Mutations in a minibinder against FliT

The target was the flagellar protein FliT from Methylophaga lonarensis.

Target sequence: MSLMSELKKTIGQGIALSERLIQIAEQGDWEVFQKLEPQRQALVKQLDVSTVDPDEVTQVREGLAQLISLNEQLEQLCQSQRTELLQQLQLLKKSDKARKAYQE

Starting binder sequence: MEEIFEKFFRRNKENREAIIKLLLVLIAYLEKKEEEEEGEEDEEEKEEIEELIESLEELVRKLKASD

The predicted pose of the binder on its target:
């Protein structure tokens, strides 16, 4: 009826940014991740449901559910990536220790 | 690099909390609408509002369980 509310636009932007951040984390581009990830929170902070019409509640719920799902996916991915990086550092420390042991 | 992950996990938790608050506002709004429109004979509209409330409460429960 009226233009899509600012809320739906902001939810859509949050979803798109979340999907992009997942790709960036999969690529291991943490410099870009560091710059974009705070923008995601800024979008979440803009969310305001005080003007939602009852007819819009279903759409808003679906958008928020998508944000929740992507939030969980991104968290699990970041936990995995962090764990993998820590494991690679342990292997490098182990390799360097073994190399040192054989040198004079 | 650990700094990037630490900040992300903190902000992700803050985002979860913010979304919970939004869902609770929507629930309160719908509960008020149900009271205002509750005639004993308006069963279909009441049931529709109650279905929306339940779906929002499910999201809240899911978010709180992931803490």
């Amino acid at each position: 009826m009226s233009l899509m509310s600012e809320l739906k636009k902001t939810i859509g932007q949050g979803i798109a940014l979340s999907e992009r951040l997942i790709q960036i984390a999969e690529q291991g581009d943490w410099e870009v991740f560091q710059k974009l990830e705070p923008q995601r929170q800024a979008l979440v902070k803009q969310l305001d449901v005080s003007t939602v019409d009852p007819d819009e509640v279903t759409q808003v719920r679906e958008g928020l559910a998508q944000l929740i799902s992507l939030n969980e996916q991104l968290e699990q991915l970041c936990q995995s990536q962090r764990t993998e990086l820590l494991q690679q550092l342990q292997l490098l420390k182990k390799s360097d220790k073994a190399r040192k042991a054989y040198q004079e | 690099m650990e700094e990037i992950f630490e900040k992300f996990f903190r902000r992700n938790k803050e985002n979860r909390e913010a979304i919970i608050k939004l869902l609770l506002v929507l629930i309160a709004y719908l509960e008020k609408k149900e009271e205002e429109e509750e005639g004993e004979e308006d069963e279909e509209e009441k049931e529709e509002i109650e279905e929306l409330i339940e779906s929002l409460e499910e999201l809240v429960r899911k978010l709180k369980a992931s803490d």

All structures and outcomes here were computed rather than measured, so real binding may differ.

The first variant was N15Y, in the binder's first helix, where N15 hydrogen-bonded to target Q41 and lay against Q41 and V44. Predicted binding was improved, and the variant became the baseline. The tyrosine gave up the hydrogen bond but kept both neighbours and also reached target R40 and N71. Its ring probably covered more of this surface than the short amide could.

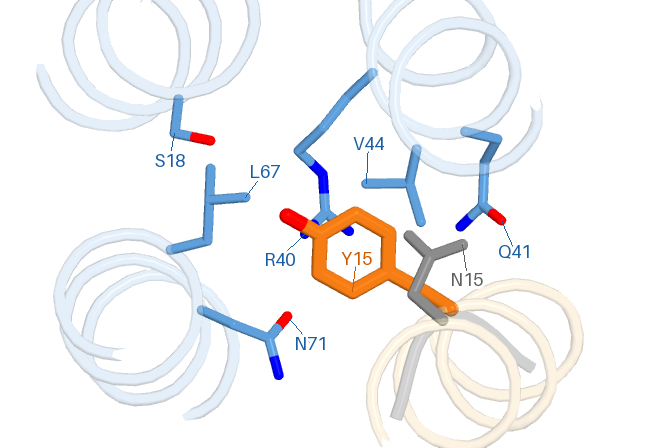
N15Y with target R40, Q41, V44 and N71, showing the old side chain in gray, the new one in orange and target residues in blue. In every panel, a dashed line is a polar contact in that particular model; the description keeps to bonds found in a majority of the models.

L26Y replaced a binder leucine that rested on target V49 and V57. It ranked worse than the baseline and was dropped. The tyrosine touched target L7, V52, V57 and V60 but left V49, and binder S55 lost its hydrogen bond to target R61. The larger ring may have fitted among the valines only by disturbing other contacts.

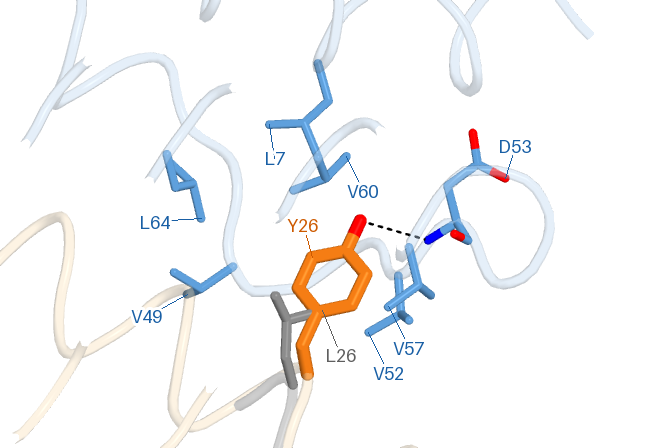
L26Y with target L7, V49, V52, V57 and V60.

In the binder's second helix, L52A shortened a leucine in contact with target V57. This variant was predicted to bind more weakly and was not kept. Alanine only grazed target R61, and binder L26 also lost touch with target V57, suggesting that the leucine helped hold a small hydrophobic cluster together.

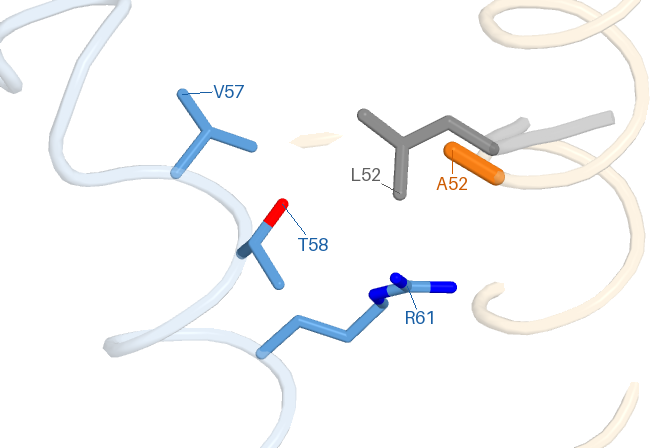
L52A with target V57, T58 and R61.

Binder F8, which sat among target F33, E37, L74, E75 and C78, was changed in F8L. The calculation strongly disfavored it, and the baseline stood. Leucine touched only target W30 and F33, while binder M1 and I4 came away from W30. Being hydrophobic was apparently not enough here without the reach and flat face of a ring.

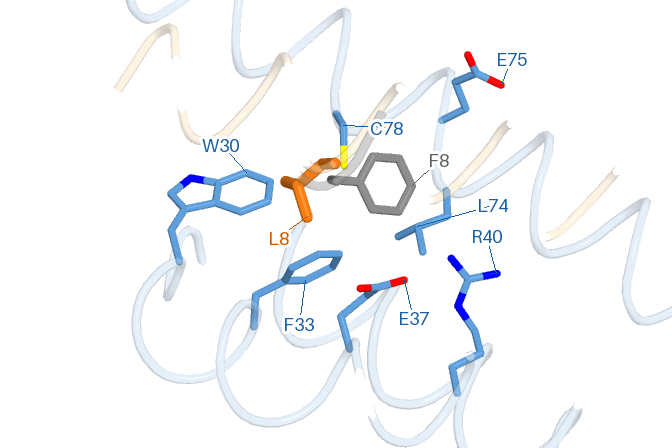
F8L with target W30, F33, E37, L74, E75 and C78.

R11Y exchanged a binder arginine that made a salt bridge with target E37 and a backbone hydrogen bond to target Q41. Predicted binding was essentially unchanged, and the arginine stayed. The tyrosine variant kept the backbone bond without the salt bridge, so that charge pair probably contributed little.

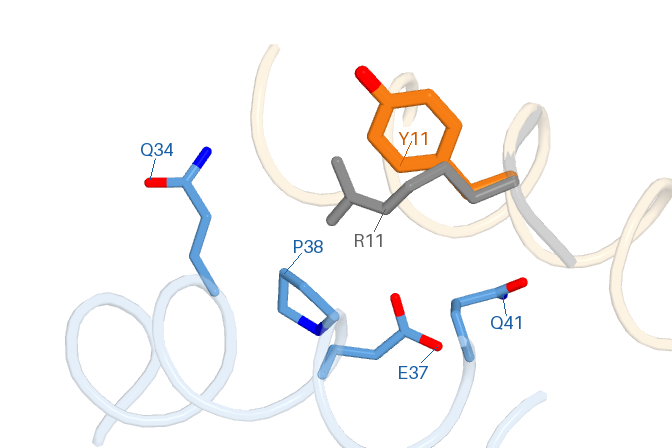
R11Y with target Q34, E37, P38 and Q41.

L22I/L52Q/L59T/L63M altered four binder leucines. L22 had touched target L47, V49 and L64; L52, target V57; L59, target R61, A65 and I68; and L63, target I68. The combination ranked far worse and was discarded. Binder I22 and M63 kept the same partners, whereas Q52 merely brushed target R61 and T59 hardly reached target I68. Lost hydrophobic contact along the second helix is a likely cause, in line with L52A, though no mutation was isolated.

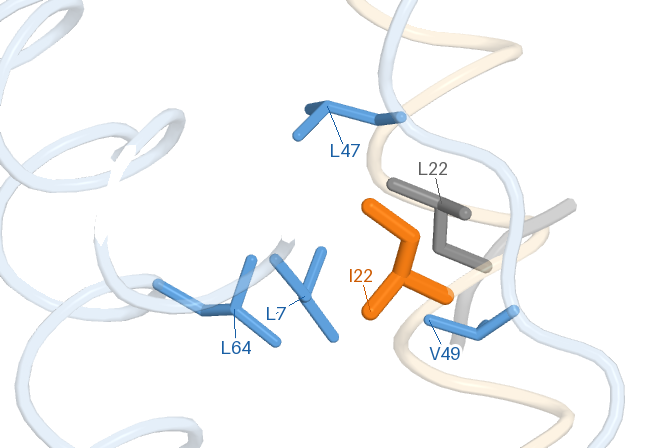
L22I with target L7, L47, V49 and L64.

At the binder's N-terminus, M1S replaced a methionine lying against target W30 and L85. The mutation was predicted to be harmless, but it was not adopted. Serine made only glancing contact with target L85, and the salt bridge from binder E2 to target R82 disappeared. The tip of the binder seemed to carry little of the interface.

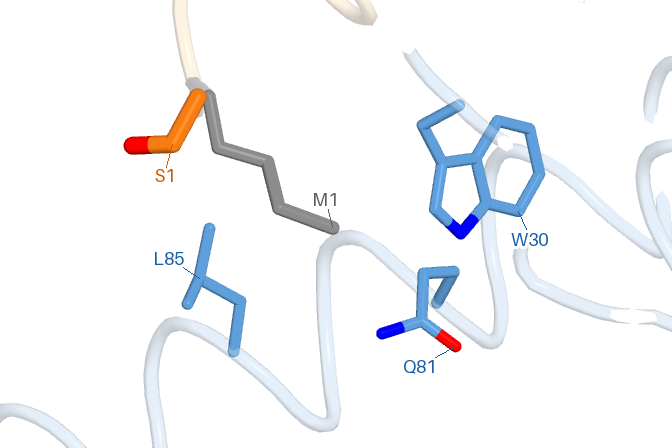
M1S with target W30, Q81 and L85.

E2Y/F5E/F8Y/N12H changed the start of the first helix. Binder E2 had paired with target R82, F5 had touched target W30, C78, Q81 and R82, F8 had filled its site between target F33 and C78, and N12 had hydrogen-bonded to target R40, N71 and E75. Predicted binding was greatly reduced, and the baseline was retained. Binder Y2 found no stable partner, E5 lost target W30 and C78, and Y8 hydrogen-bonded to the backbone of target Q34. Binder H12 still bonded to target R40 and N71 but only leaned on E75. A charge beside the tryptophan or a disturbed polar network could be responsible, but the effects could not be separated.

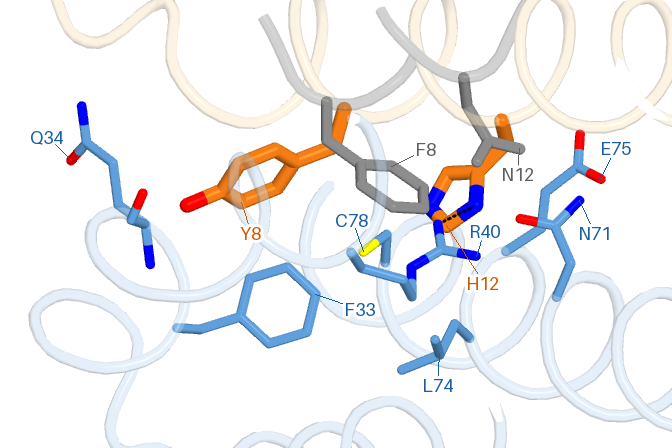
F8Y and N12H with target F33, Q34, R40, N71, E75 and C78.

R16K/A18I/Y29I/K62R spanned both helices. Binder R16 and K62 had formed salt bridges with target E75 and E72, respectively, and A18 had scarcely reached target V44. Binder Y29 had touched target P54 and hydrogen-bonded to the backbone of V52. The variant was predicted to bind more tightly, and all four mutations joined N15Y in the baseline. Both salt bridges survived, I18 lay against target V44 and K45, and I29 met target S50, V52 and P54. Added contact from the branched isoleucines is a plausible explanation, although the gain belongs to the set as a whole.

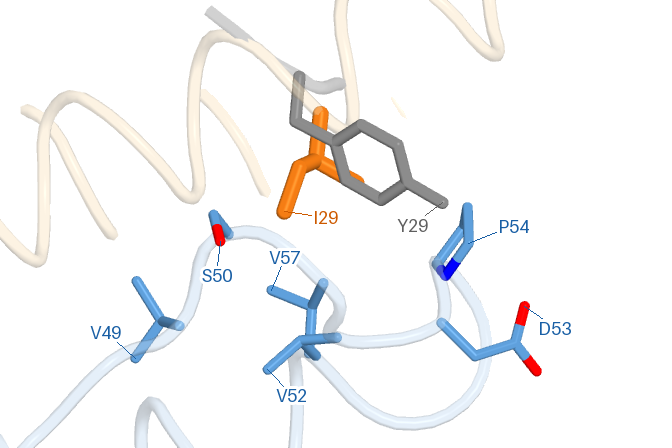
Y29I with target V49, S50, V52 and P54.

I19T put a hydroxyl group where binder I19 had rested on target I68. It ranked far worse than the new baseline and was set aside. The binder took a different pose, with the threonine hydrogen-bonded to target N71. A nonpolar contact in the middle of the helix may be needed to keep the original arrangement.

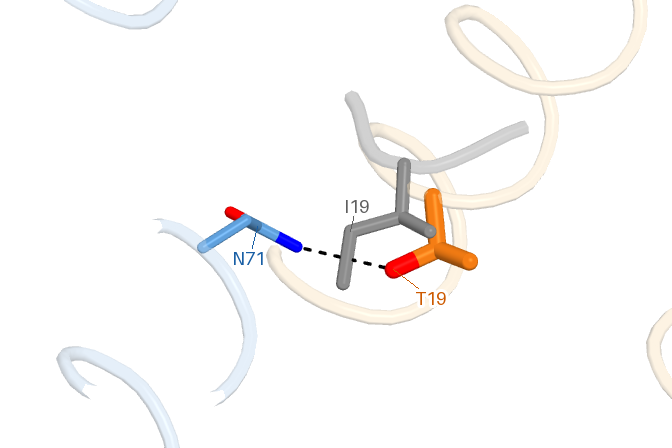
I19T with target N71, the old binder laid onto the new pose.

K33M replaced a binder lysine that touched target P54. Predicted binding fell sharply, so the lysine remained. Methionine contacted target V57 and R61 in a shifted pose, and at the other end of the helix binder M1 and E2 lost their partners. The uncharged side chain may have drawn the helix toward another patch, though the lysine's modest contact hardly explains so large an effect.

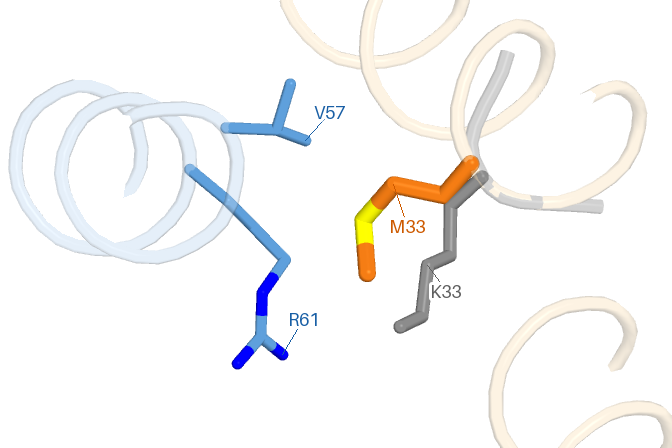
K33M with target V57 and R61, the old binder laid onto the new pose.

I19V trimmed the binder isoleucine facing target I68 by one carbon. It ranked about level with the baseline and was not carried forward. Valine preserved the contact with I68. Since valine and threonine are close in size and shape, the result for I19T probably reflected polarity more than lost bulk.

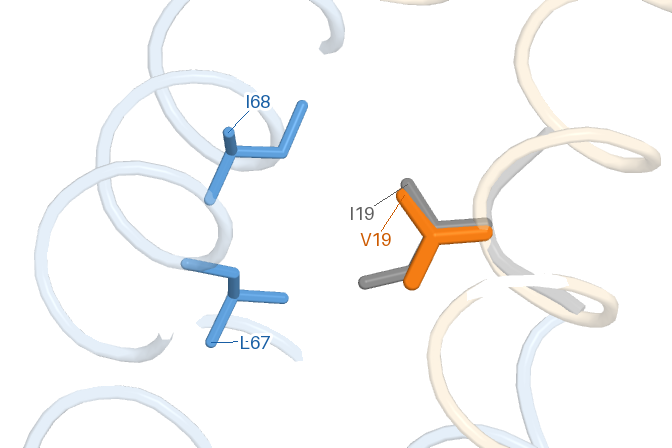
I19V with target L67 and I68.

The next variant was F9Q/N12Y/L22Y/I29Y. Binder F9 had touched target C78 and Q79, and N12 had hydrogen-bonded to target R40 and E75. Binder L22 had sat against target L47, V49 and L64, and I29 against target S50, V52 and P54. The set was heavily disfavored by the calculation and was dropped. Binder Q9 hydrogen-bonded to target E75, Y12 touched target N71 and E75 without the former bonds, Y22 added target L7 and D48, and Y29 regained its bond to the target V52 backbone. Binder K16 lost its salt bridge. Disruption around target E75 may have outweighed the new contacts, but no single mutation could be blamed.

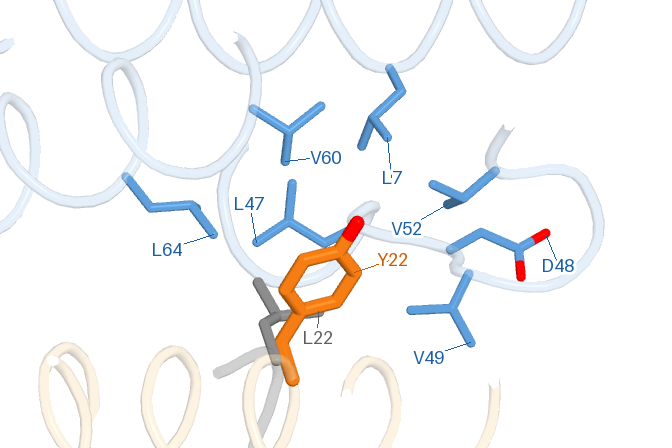
L22Y with target L7, L47, D48, V49 and L64.

E2Q/R11Q/L26N/S55R changed binder E2 and R11, which had paired with target R82 and E37, respectively. It also changed L26, nestled among target V49, V52, V57 and V60, and S55, hydrogen-bonded to target R61. The variant was predicted to bind much more weakly and was not kept. The binder lay differently, with Q2 just reaching target V49, Q11 at target I68 and N71, N26 on target L85, and R55 lacking a consistent partner. An amide among the valines, or an arginine facing target R61, could have destabilized the earlier pose.

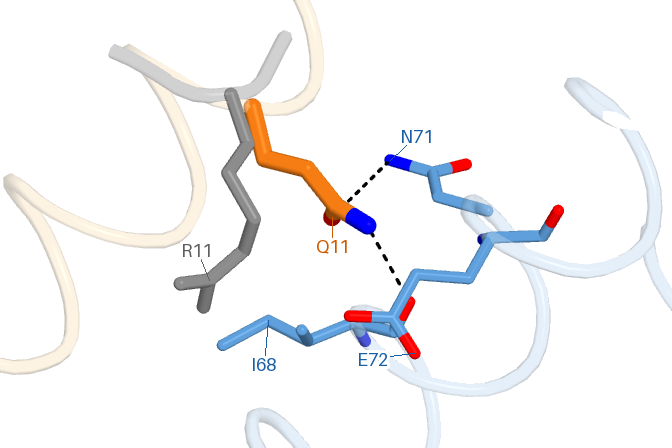
R11Q with target I68, N71 and E72, the old binder laid onto the new pose.

F8Y, now alone, added a hydroxyl to the binder ring surrounded by target F33, E37, L74, E75 and C78. Predicted binding was about the same, and the baseline kept phenylalanine. Tyrosine held on to target F33, E37 and C78, the latter two of which leucine had lost. This supported a need for an aromatic ring and suggested that F8Y alone did not explain the result for E2Y/F5E/F8Y/N12H.

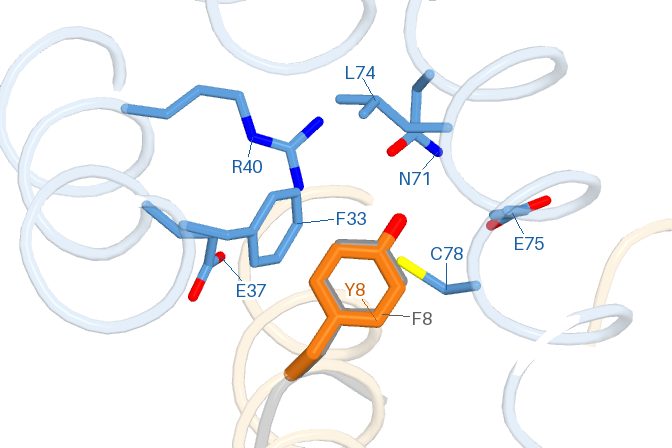
F8Y with target F33, E37, L74, E75 and C78.

F5Q replaced the binder phenylalanine lying across target W30, C78, Q81 and R82. The calculation had no clear preference, so the baseline stood. Glutamine lost W30 but stayed against the others. A ring thus seemed dispensable here, at least when its replacement was uncharged.

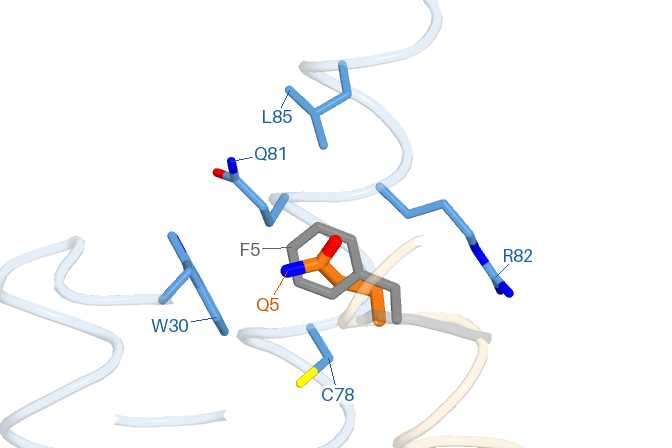
F5Q with target W30, C78, Q81 and R82.

E14Q removed the charge from a binder glutamate that hydrogen-bonded to target Q41. It was predicted to be neither helpful nor harmful and was not adopted. Glutamine bonded to the same residue, so the charge was probably unnecessary.

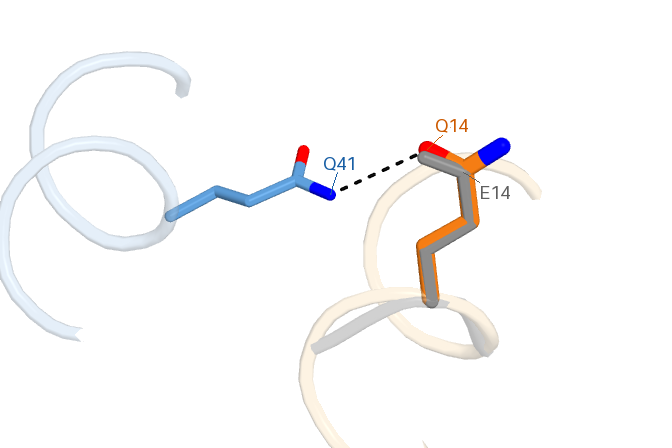
E14Q with target Q41.

R62Y exchanged the binder arginine that formed a salt bridge with target E72. The variant ranked about the same, leaving the baseline in place. Tyrosine hydrogen-bonded to E72 and rested against target I68, which may have offset the lost charge pair.

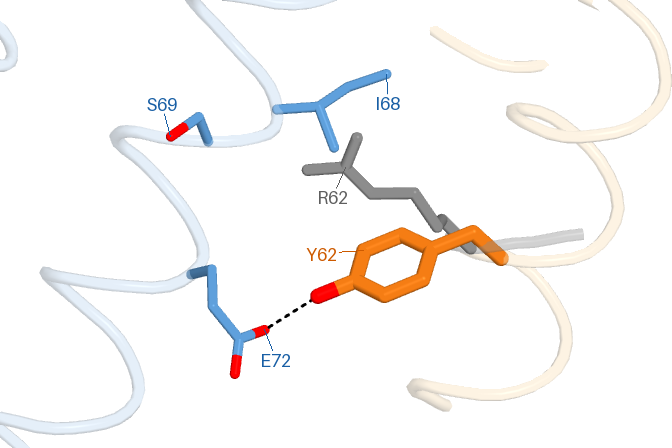
R62Y with target I68, S69 and E72.

The best design overall was N15Y/R16K/A18I/Y29I/K62R, which ranked far better than the starting binder and had a confidently predicted interface.

Final binder sequence: MEEIFEKFFRRNKEYKEIIIKLLLVLIAILEKKEEEEEGEEDEEEKEEIEELIESLEELVRRLKASD

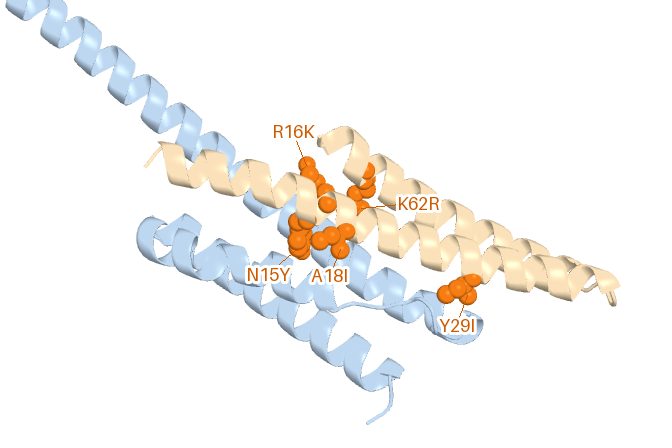
The final complex, with the target in pale blue, the binder in pale orange and side chains that differ from the start as orange spheres.

Taken together, the predictions favored a long first helix with well-fitted, mostly nonpolar side chains. They preferred an aromatic ring at binder position 8, between target F33 and C78, and tyrosine over asparagine at 15, against target R40, V44 and N71. Position 19 did best with isoleucine or valine on target I68, and 26 with leucine among the target's valines. On the second helix, leucine at 52 supported the contact with target V57. Isoleucines at binder positions 18 and 29, leucine at 59, and N12 bonding to target R40 and E75 also belonged to the favored pattern, though that evidence came only from combined mutations.

The predictions disfavored leucine at binder position 8, a polar side chain at 19, a bulky ring at 26, truncation at 52 and methionine in place of K33. Binder positions 1, 5, 11, 14 and 62 each tolerated a substitution with little change in predicted binding, making them the likeliest places to adjust other properties.